# Working a minibinder against ribosomal protein uS5

The surface this minibinder covered on bacterial small ribosomal subunit protein uS5 consisted of an exposed strand edge and a neighbouring hydrophobic patch, where sheet meets helix. The 63-residue binder laid its C-terminal strand along the edge and its second helix over the patch.

Target sequence: MAKHEIEERGDGLIEKMVAVNRVTKVVKGGRIMAFSALTVVGDGDGRIGMGKGKSKEVPVAVQKAMDQARRSMIKVPLKNGTIHHEVIGRHGATKVFMQPAKEGSGVKAGGPMRLVFDAMGIHNISAKVHGSTNPYNIVRATLDGLSKLHTPADIAAKRGLTVEDILGVNHG

Starting binder: DEEEQEELQRVIQALVRRYQERIRREEDKEARKALRQEMYREIEEIFLRFGGDNVIFDFEFRN

This is the structural model for those sequences.
């Protein structure tokens, strides 16, 4: 029943550690240092998730974050290693604008966004961040934008049209 | 303080790149997991030694 899930952990998945932060934890007797880890996980083929974990120990914080990212993966429709259309994502004070790019253009994006795109298999894209540059907000805004992407088939279905109508392709 | 943060970033990124190469070459799955845990422990030790607050990464690991 769960045979392949145990043996397939990590296989075909791309795990990226986005950031590690020191955080102060208030306890009885004062303050102690703890760590927060931010991670993303993707399958290189449109699936992407993010996770955040906290612990007194970095290894534990990272593992918690990776586990969360694996549990929260979404599927994003892609076209030849890029997104189908422009999109804006938002989280808190952060706004991310993403645009499709031609084959060979590469990933033109800041570090946290680049890790997301690489993990999910986006090889060509342009993205800009406005507002807060906190890595957590950037990754959340990026996923928010990616979750809004539509394929031509999605658009055609909403409008009662064929995919050919949306793309402007005539078919005899 | 800015200088400490920049040094923290450089030291940890260099550490991670060395581990990434070791992990890439390691064919045993359990050994790769152990190397990642060792790396995370060393990252913690570097944080405890330096006064910086965060590190942003640009790499991937083989599972």

All structures and shifts in binding here came from computation, not experiment. Each design was made from the best one so far, called the parent.

## Design 1: R36Y, Y40V, V55S, N63K

In the binder's helix, R36 formed a salt bridge with target E15, and Y40 rested on target M17, P59 and V62. In its strand, V55 paired backbones with target V20, and N63 grazed target L13 and E15. Bearing these four changes, the binder was predicted to bind far less strongly. No reliable pose emerged, so the damage could not be traced.

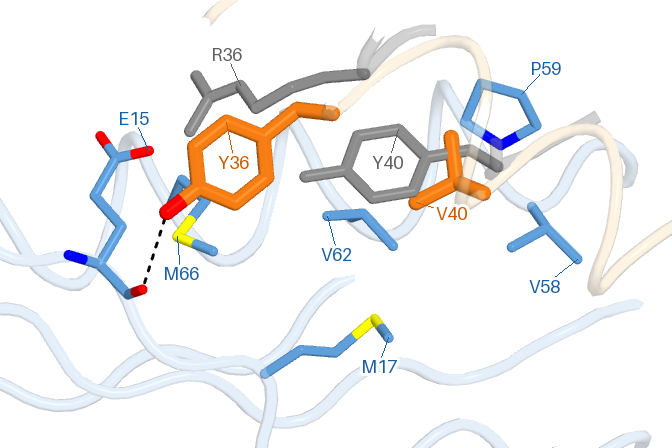
Y40V and R36Y near target E15, M17, P59 and V62, with old side chains gray, new ones orange and target residues blue. The close-ups each come from a single predicted structure, whose polar contacts are dashed; some don't hold up in repeat predictions, and the text doesn't count them.

## Design 2: Q37E, E44D

Helix residue Q37 skimmed target P59, while E44 lay against target F35 and V58 and hydrogen-bonded to the latter's backbone. Basically, the pair pushed predicted binding downward. The model could not place this binder with confidence. Aspartate may have been too short for that hydrogen bond, though neither change was tried alone.

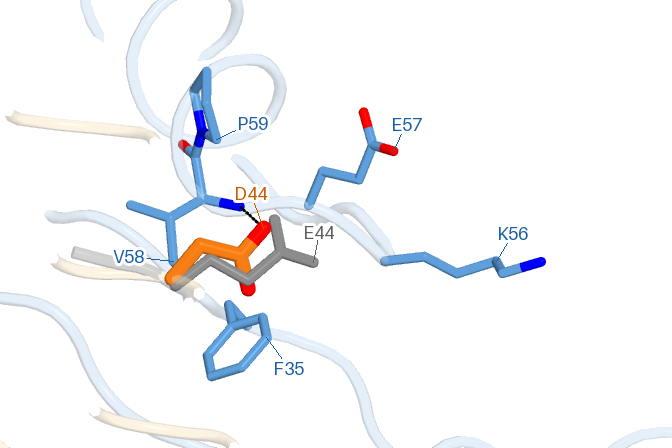
E44D beside target F35 and V58.

## Design 3: V55E, I56P

V55 held the backbone of target V20, and its strand neighbour I56 leaned on target P135. Relative to the parent, these changes were predicted to be detrimental. The binder shifted, leaving P56 against target N21 and E55 just brushing it. Proline lacks a backbone NH and suits strands poorly, which may have contributed.

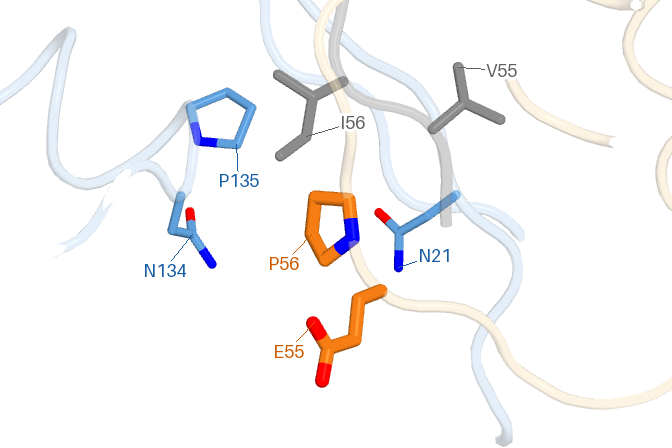
I56P and V55E near target N21 and P135, with the old binder overlaid on the new pose.

## Design 4: R41W, F57W

Helix residue R41 formed a salt bridge with target E57. Strand residue F57 covered target M17 through V20, pairing backbones with target V18. The computed effect on binding was a reduction. In a shifted pose, W41 lay on target E57 and P59, but W57 hardly reached target V18, suggesting that tryptophan was too bulky there.

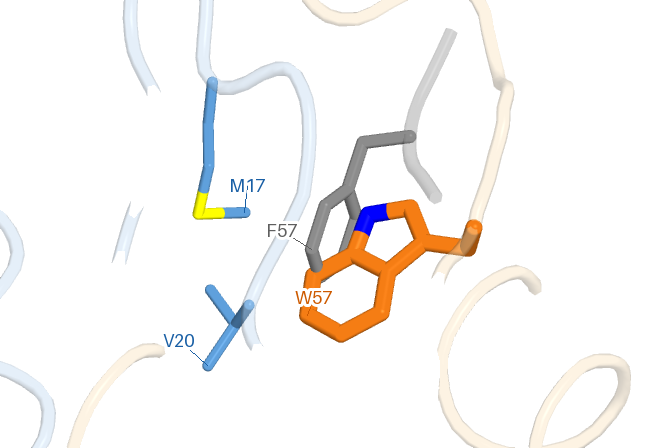
F57W near target M17 and V20, with the old binder overlaid on the new pose.

## Design 5: E27S

E27 sat in a binder loop with no lasting target contact. The variant's predicted affinity seemed about the same as the parent's, and the parent stayed. Serine made no steady contact either. Salt bridges to target E15 and E57 disappeared, hinting that they contributed little.

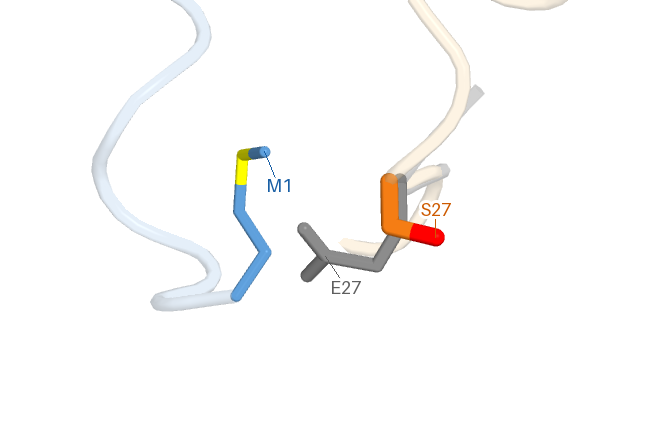
E27S with target M1.

## Design 6: F61Y

F61, late in the binder's strand, only grazed target E15. Bearing F61Y, the binder was predicted to bind more strongly, and it became the parent. Y61 settled against target K16 and D118, while binder R36 and E60 lost their salt bridges. A ring with a hydroxyl plausibly suited those charged neighbours better.

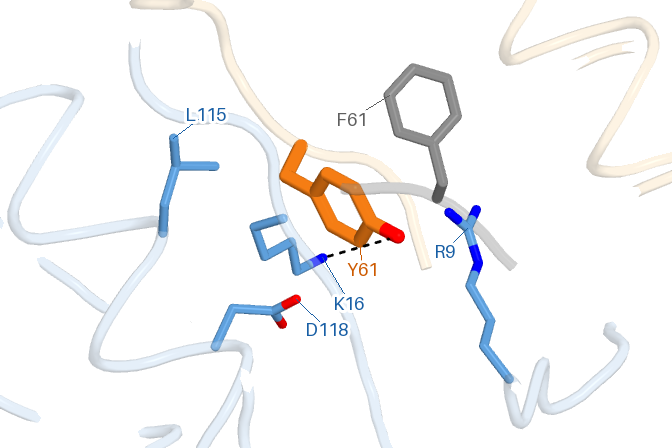
F61Y near target K16 and D118, with the old binder overlaid on the new pose.

## Design 7: E27S, A31E, E44H, N54Q

Binder E27 and A31 had no steady partners, E44 touched target F35, E57 and V58, and strand residue N54 touched target N21. Together, the changes pushed modelled binding upward, and all four were carried forward. H44 preserved glutamate's contacts, and Q54 added a hydrogen bond to target N21. The longer amide might explain the gain, but it was never isolated.

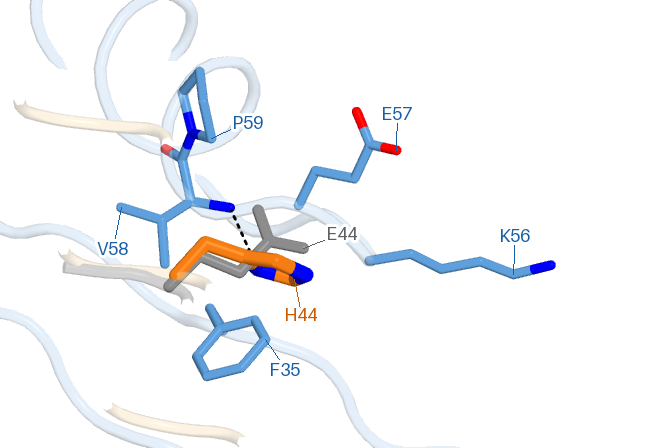
E44H beside target F35, E57 and V58.

## Design 8: V55M

V55 joined the binder's strand to the backbone of target V20. Relative to the parent, V55M was expected to harm binding. The pose moved, M55 lay on target N21 and P135, and the backbone pairing vanished. Compact, strand-favouring valine probably held this segment in register better than flexible methionine.

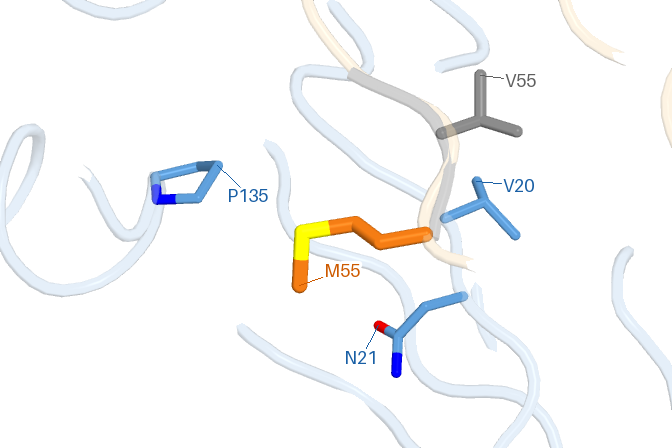
V55M near target V20, N21 and P135.

## Design 9: Y40F, R41E, L48F, F50Y

Y40 covered target M17, P59 and V62, and R41 touched target P59. L48 skimmed target R22, M33 and F35, while the backbone of F50 bonded to target R22. The predicted effect, judged against the parent, was weaker binding. F40 and Y50 kept their contacts, F48 pressed on target M33 and F35, and E41 barely reached target P59. Repulsion between E41 and target E57 was one possible cause.

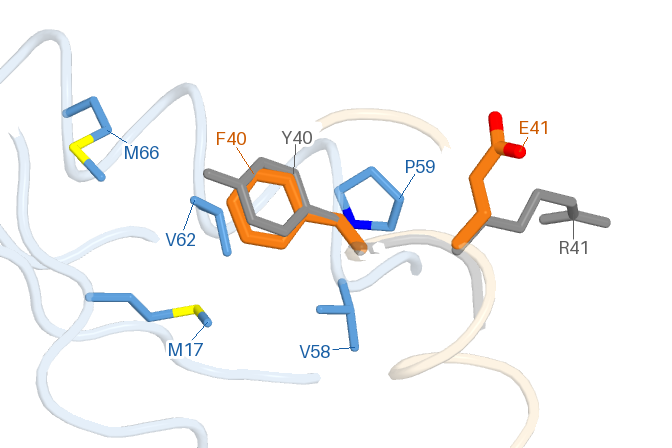
Y40F and R41E near target M17, P59 and V62.

## Design 10: G52D, R62Y

Loop residue G52 brushed target R22, and strand residue R62 had no steady partner. This variant's computed affinity came out far lower than the parent's. The binder shifted, with Y62 on target K16 and D52 making no lasting contact. The loop may have needed glycine's backbone freedom, although R62Y could share the blame.

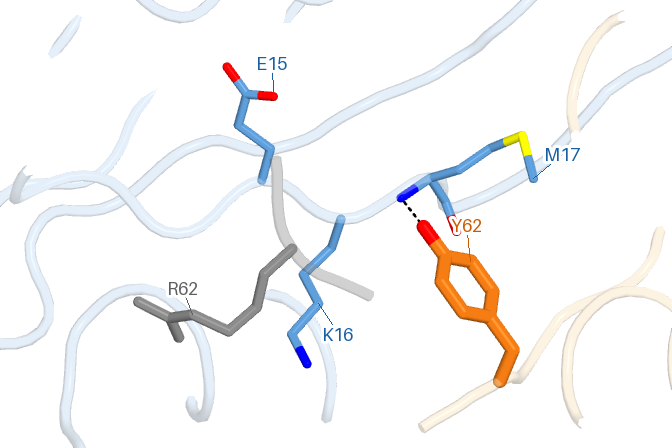
R62Y near target K16, with the old binder overlaid on the new pose.

## Design 11: I56E

I56 rested on target P135. With I56E, the binder was predicted to hold the target less strongly. Glutamate still reached that proline, so the likely cost was placing a charge against a nonpolar surface.

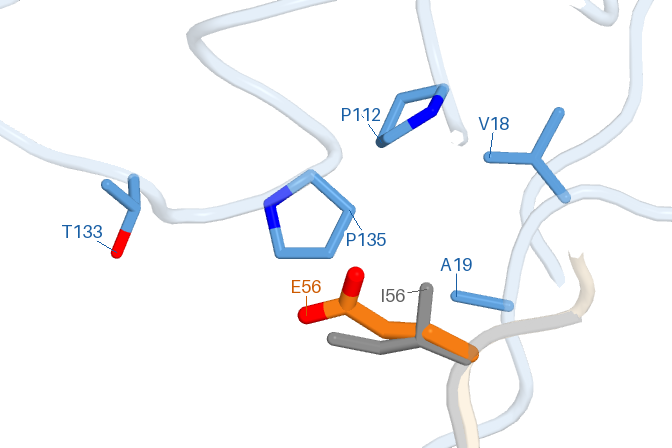
I56E among target V18, A19, P112 and P135.

## Design 12: Y40F, V55I

Y40 sat on target M17, P59 and V62, and V55 paired with target V20. Basically, these changes drove predicted binding sharply downward. Both positions kept their contacts, and F40 reached target V58 while binder I43 lost it. The contacts did not explain so large a drop.

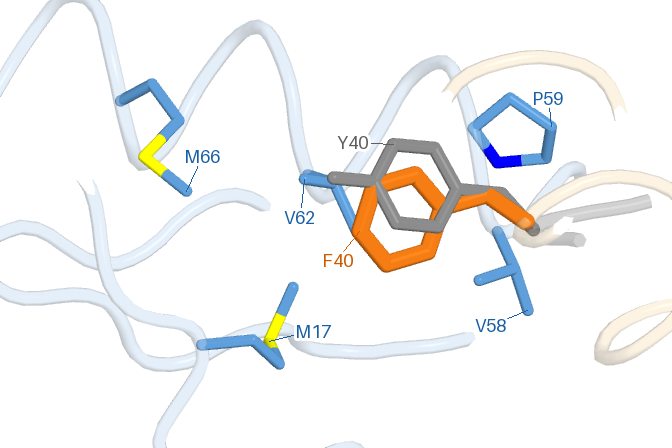
Y40F beside target M17, V58, P59 and V62.

## Design 13: Y40F, L48Y, Y61P, N63E

Y40 lay on target M17, P59 and V62, and L48 grazed target R22, M33 and F35. Y61 by now only brushed target K16, and N63 had no steady partner. The set was modelled as detrimental relative to the parent. F40 kept its contacts and Y48 met target M33 and F35, but neither P61 nor E63 engaged. Losing the hydroxyl at 40 or putting proline in the strand could have been responsible.

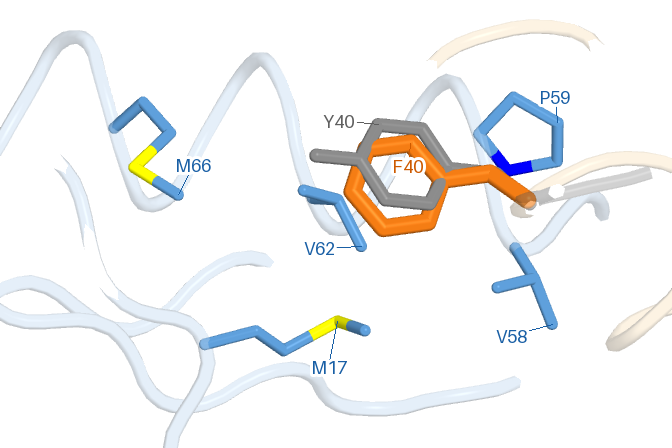
Y40F near target M17, P59 and V62.

## Design 14: K29Y, H44F, F47L, Y61I

K29 formed a salt bridge with target D11, and H44 bonded to the backbone of target V58. F47 nestled against target V20, R22 and F35, and Y61 skimmed target K16. The computed effect on binding was a large reduction. Y29 moved to target R9, F44 touched more residues but lost the hydrogen bond, L47 retained packing only with target F35, and I61 disengaged. Any of these losses might have mattered.

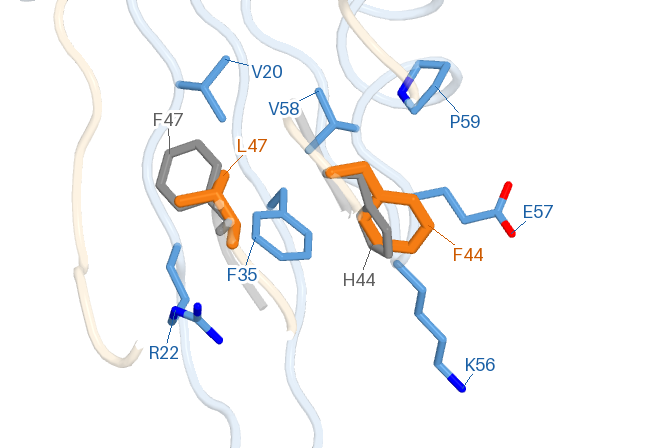
H44F and F47L near target V20, R22, F35 and V58.

## Design 15: F50H

Loop residue F50 bonded to target R22 through its backbone. The variant's predicted affinity was higher than the parent's, so F50H was kept. H50 made the same bond, leaving the gain unexplained by contacts. Perhaps a smaller, polar ring suited the loop.

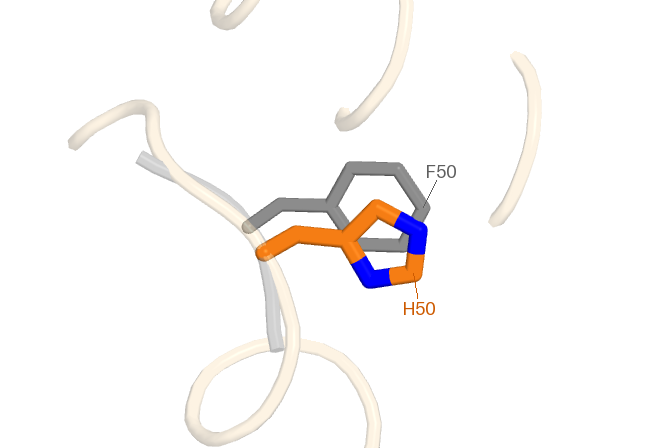
F50H, with no target residue close enough to draw.

## Design 16: I56L, F57I

I56 touched target P135, and F57 spanned target M17 through V20. Bearing both changes, the binder was predicted to bind more strongly and became the parent. L56 stayed on target P135, while I57 touched target M17 and V20 and still paired with target V18. The pose shifted, binder F59 paired with target M17, and R36 regained target E15. A smaller residue at 57 may have let the strand pair further, though L56 could also have helped.

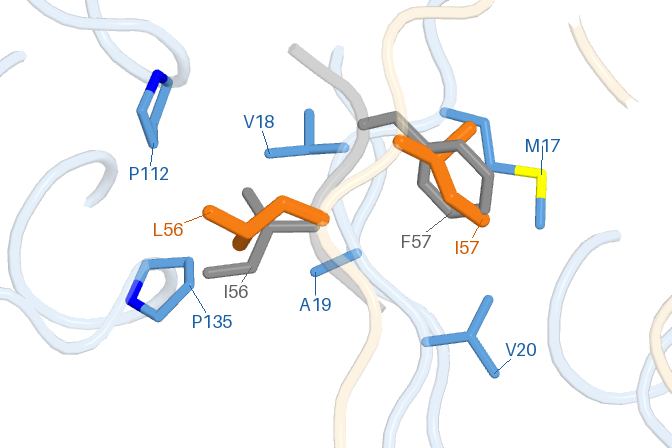
F57I and I56L near target M17, V18, V20 and P135.

## Design 17: F47I

Helix residue F47 lay against target V20, R22 and F35, its backbone bonded to that arginine. F47I pushed predicted binding far downward. Isoleucine touched the same three residues, but binder positions 47, 50 and 52 all lost their backbone bonds to target R22. The flat ring probably supported the arginine in a way branched side chains could not.

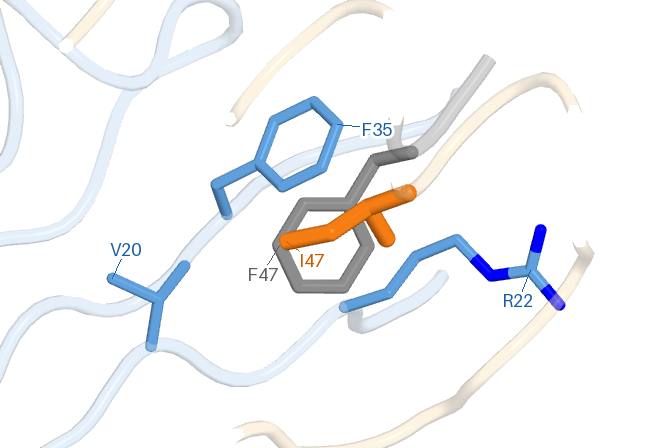
F47I beside target V20, R22 and F35.

## Design 18: K29M, E60V

Helix residue K29 grazed target E8 and R9. Strand residue E60 lay on target I14 and K16, forming a salt bridge with the lysine. Relative to the parent, the pair was predicted to be detrimental. M29 skimmed target E8 and G10, V60 lost contact, and binder F59 no longer paired with target M17. The salt bridge may have helped pin down the strand.

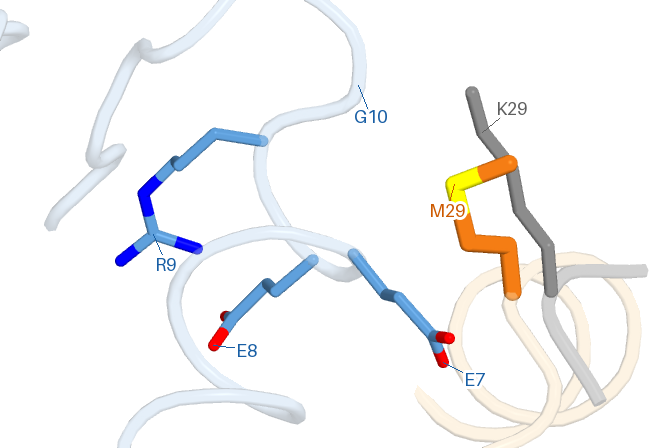
K29M near target E8, R9 and G10.

## What the target wants from a binder

Design 16 was the best overall, with a confidently modelled interface and far better predicted binding than the start. It carried E27S, A31E, E44H, F50H, N54Q, I56L, F57I and F61Y.

Final binder: DEEEQEELQRVIQALVRRYQERIRRESDKEERKALRQEMYREIHEIFLRHGGDQVLIDFEYRN

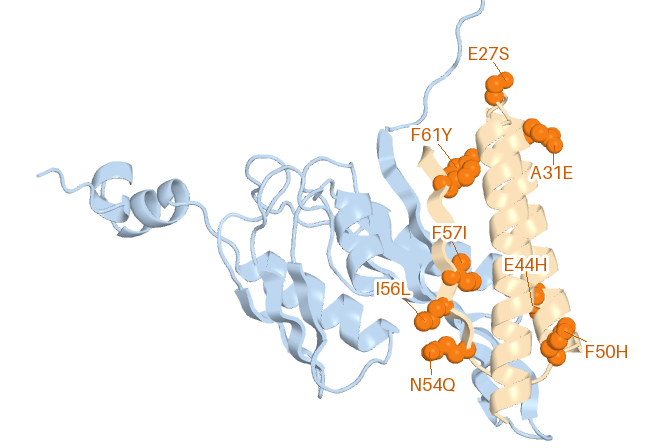
The final complex, with the target pale blue, the binder pale orange and side chains that differ from the start as orange spheres.

The predictions favored a long run of backbone pairing along target L13 to R22. On the binder's strand, they preferred valine at 55, a nonpolar residue at 56 against target P135, and tyrosine at 61. The best design also had glutamine at 54 for target N21, a modest hydrophobe at 57, and acids at 58 and 60 facing target R114 and K16, although none of these was tested alone.

On the helix and loop, they favored phenylalanine at 47 beside target R22, and histidine at 50. Grouped changes gave more tentative support to tyrosine at 40 over target M17, P59 and V62, a side chain at 44 able to hydrogen-bond to target V58, and glycine at 52.

The models argued against removing the ring at 47, lengthening 55 or putting an acid at 56, and less certainly against strand prolines and tryptophan at 57. Extra side-chain contact did not rescue predicted binding in designs that gave up hydrogen bonds to the target's backbone.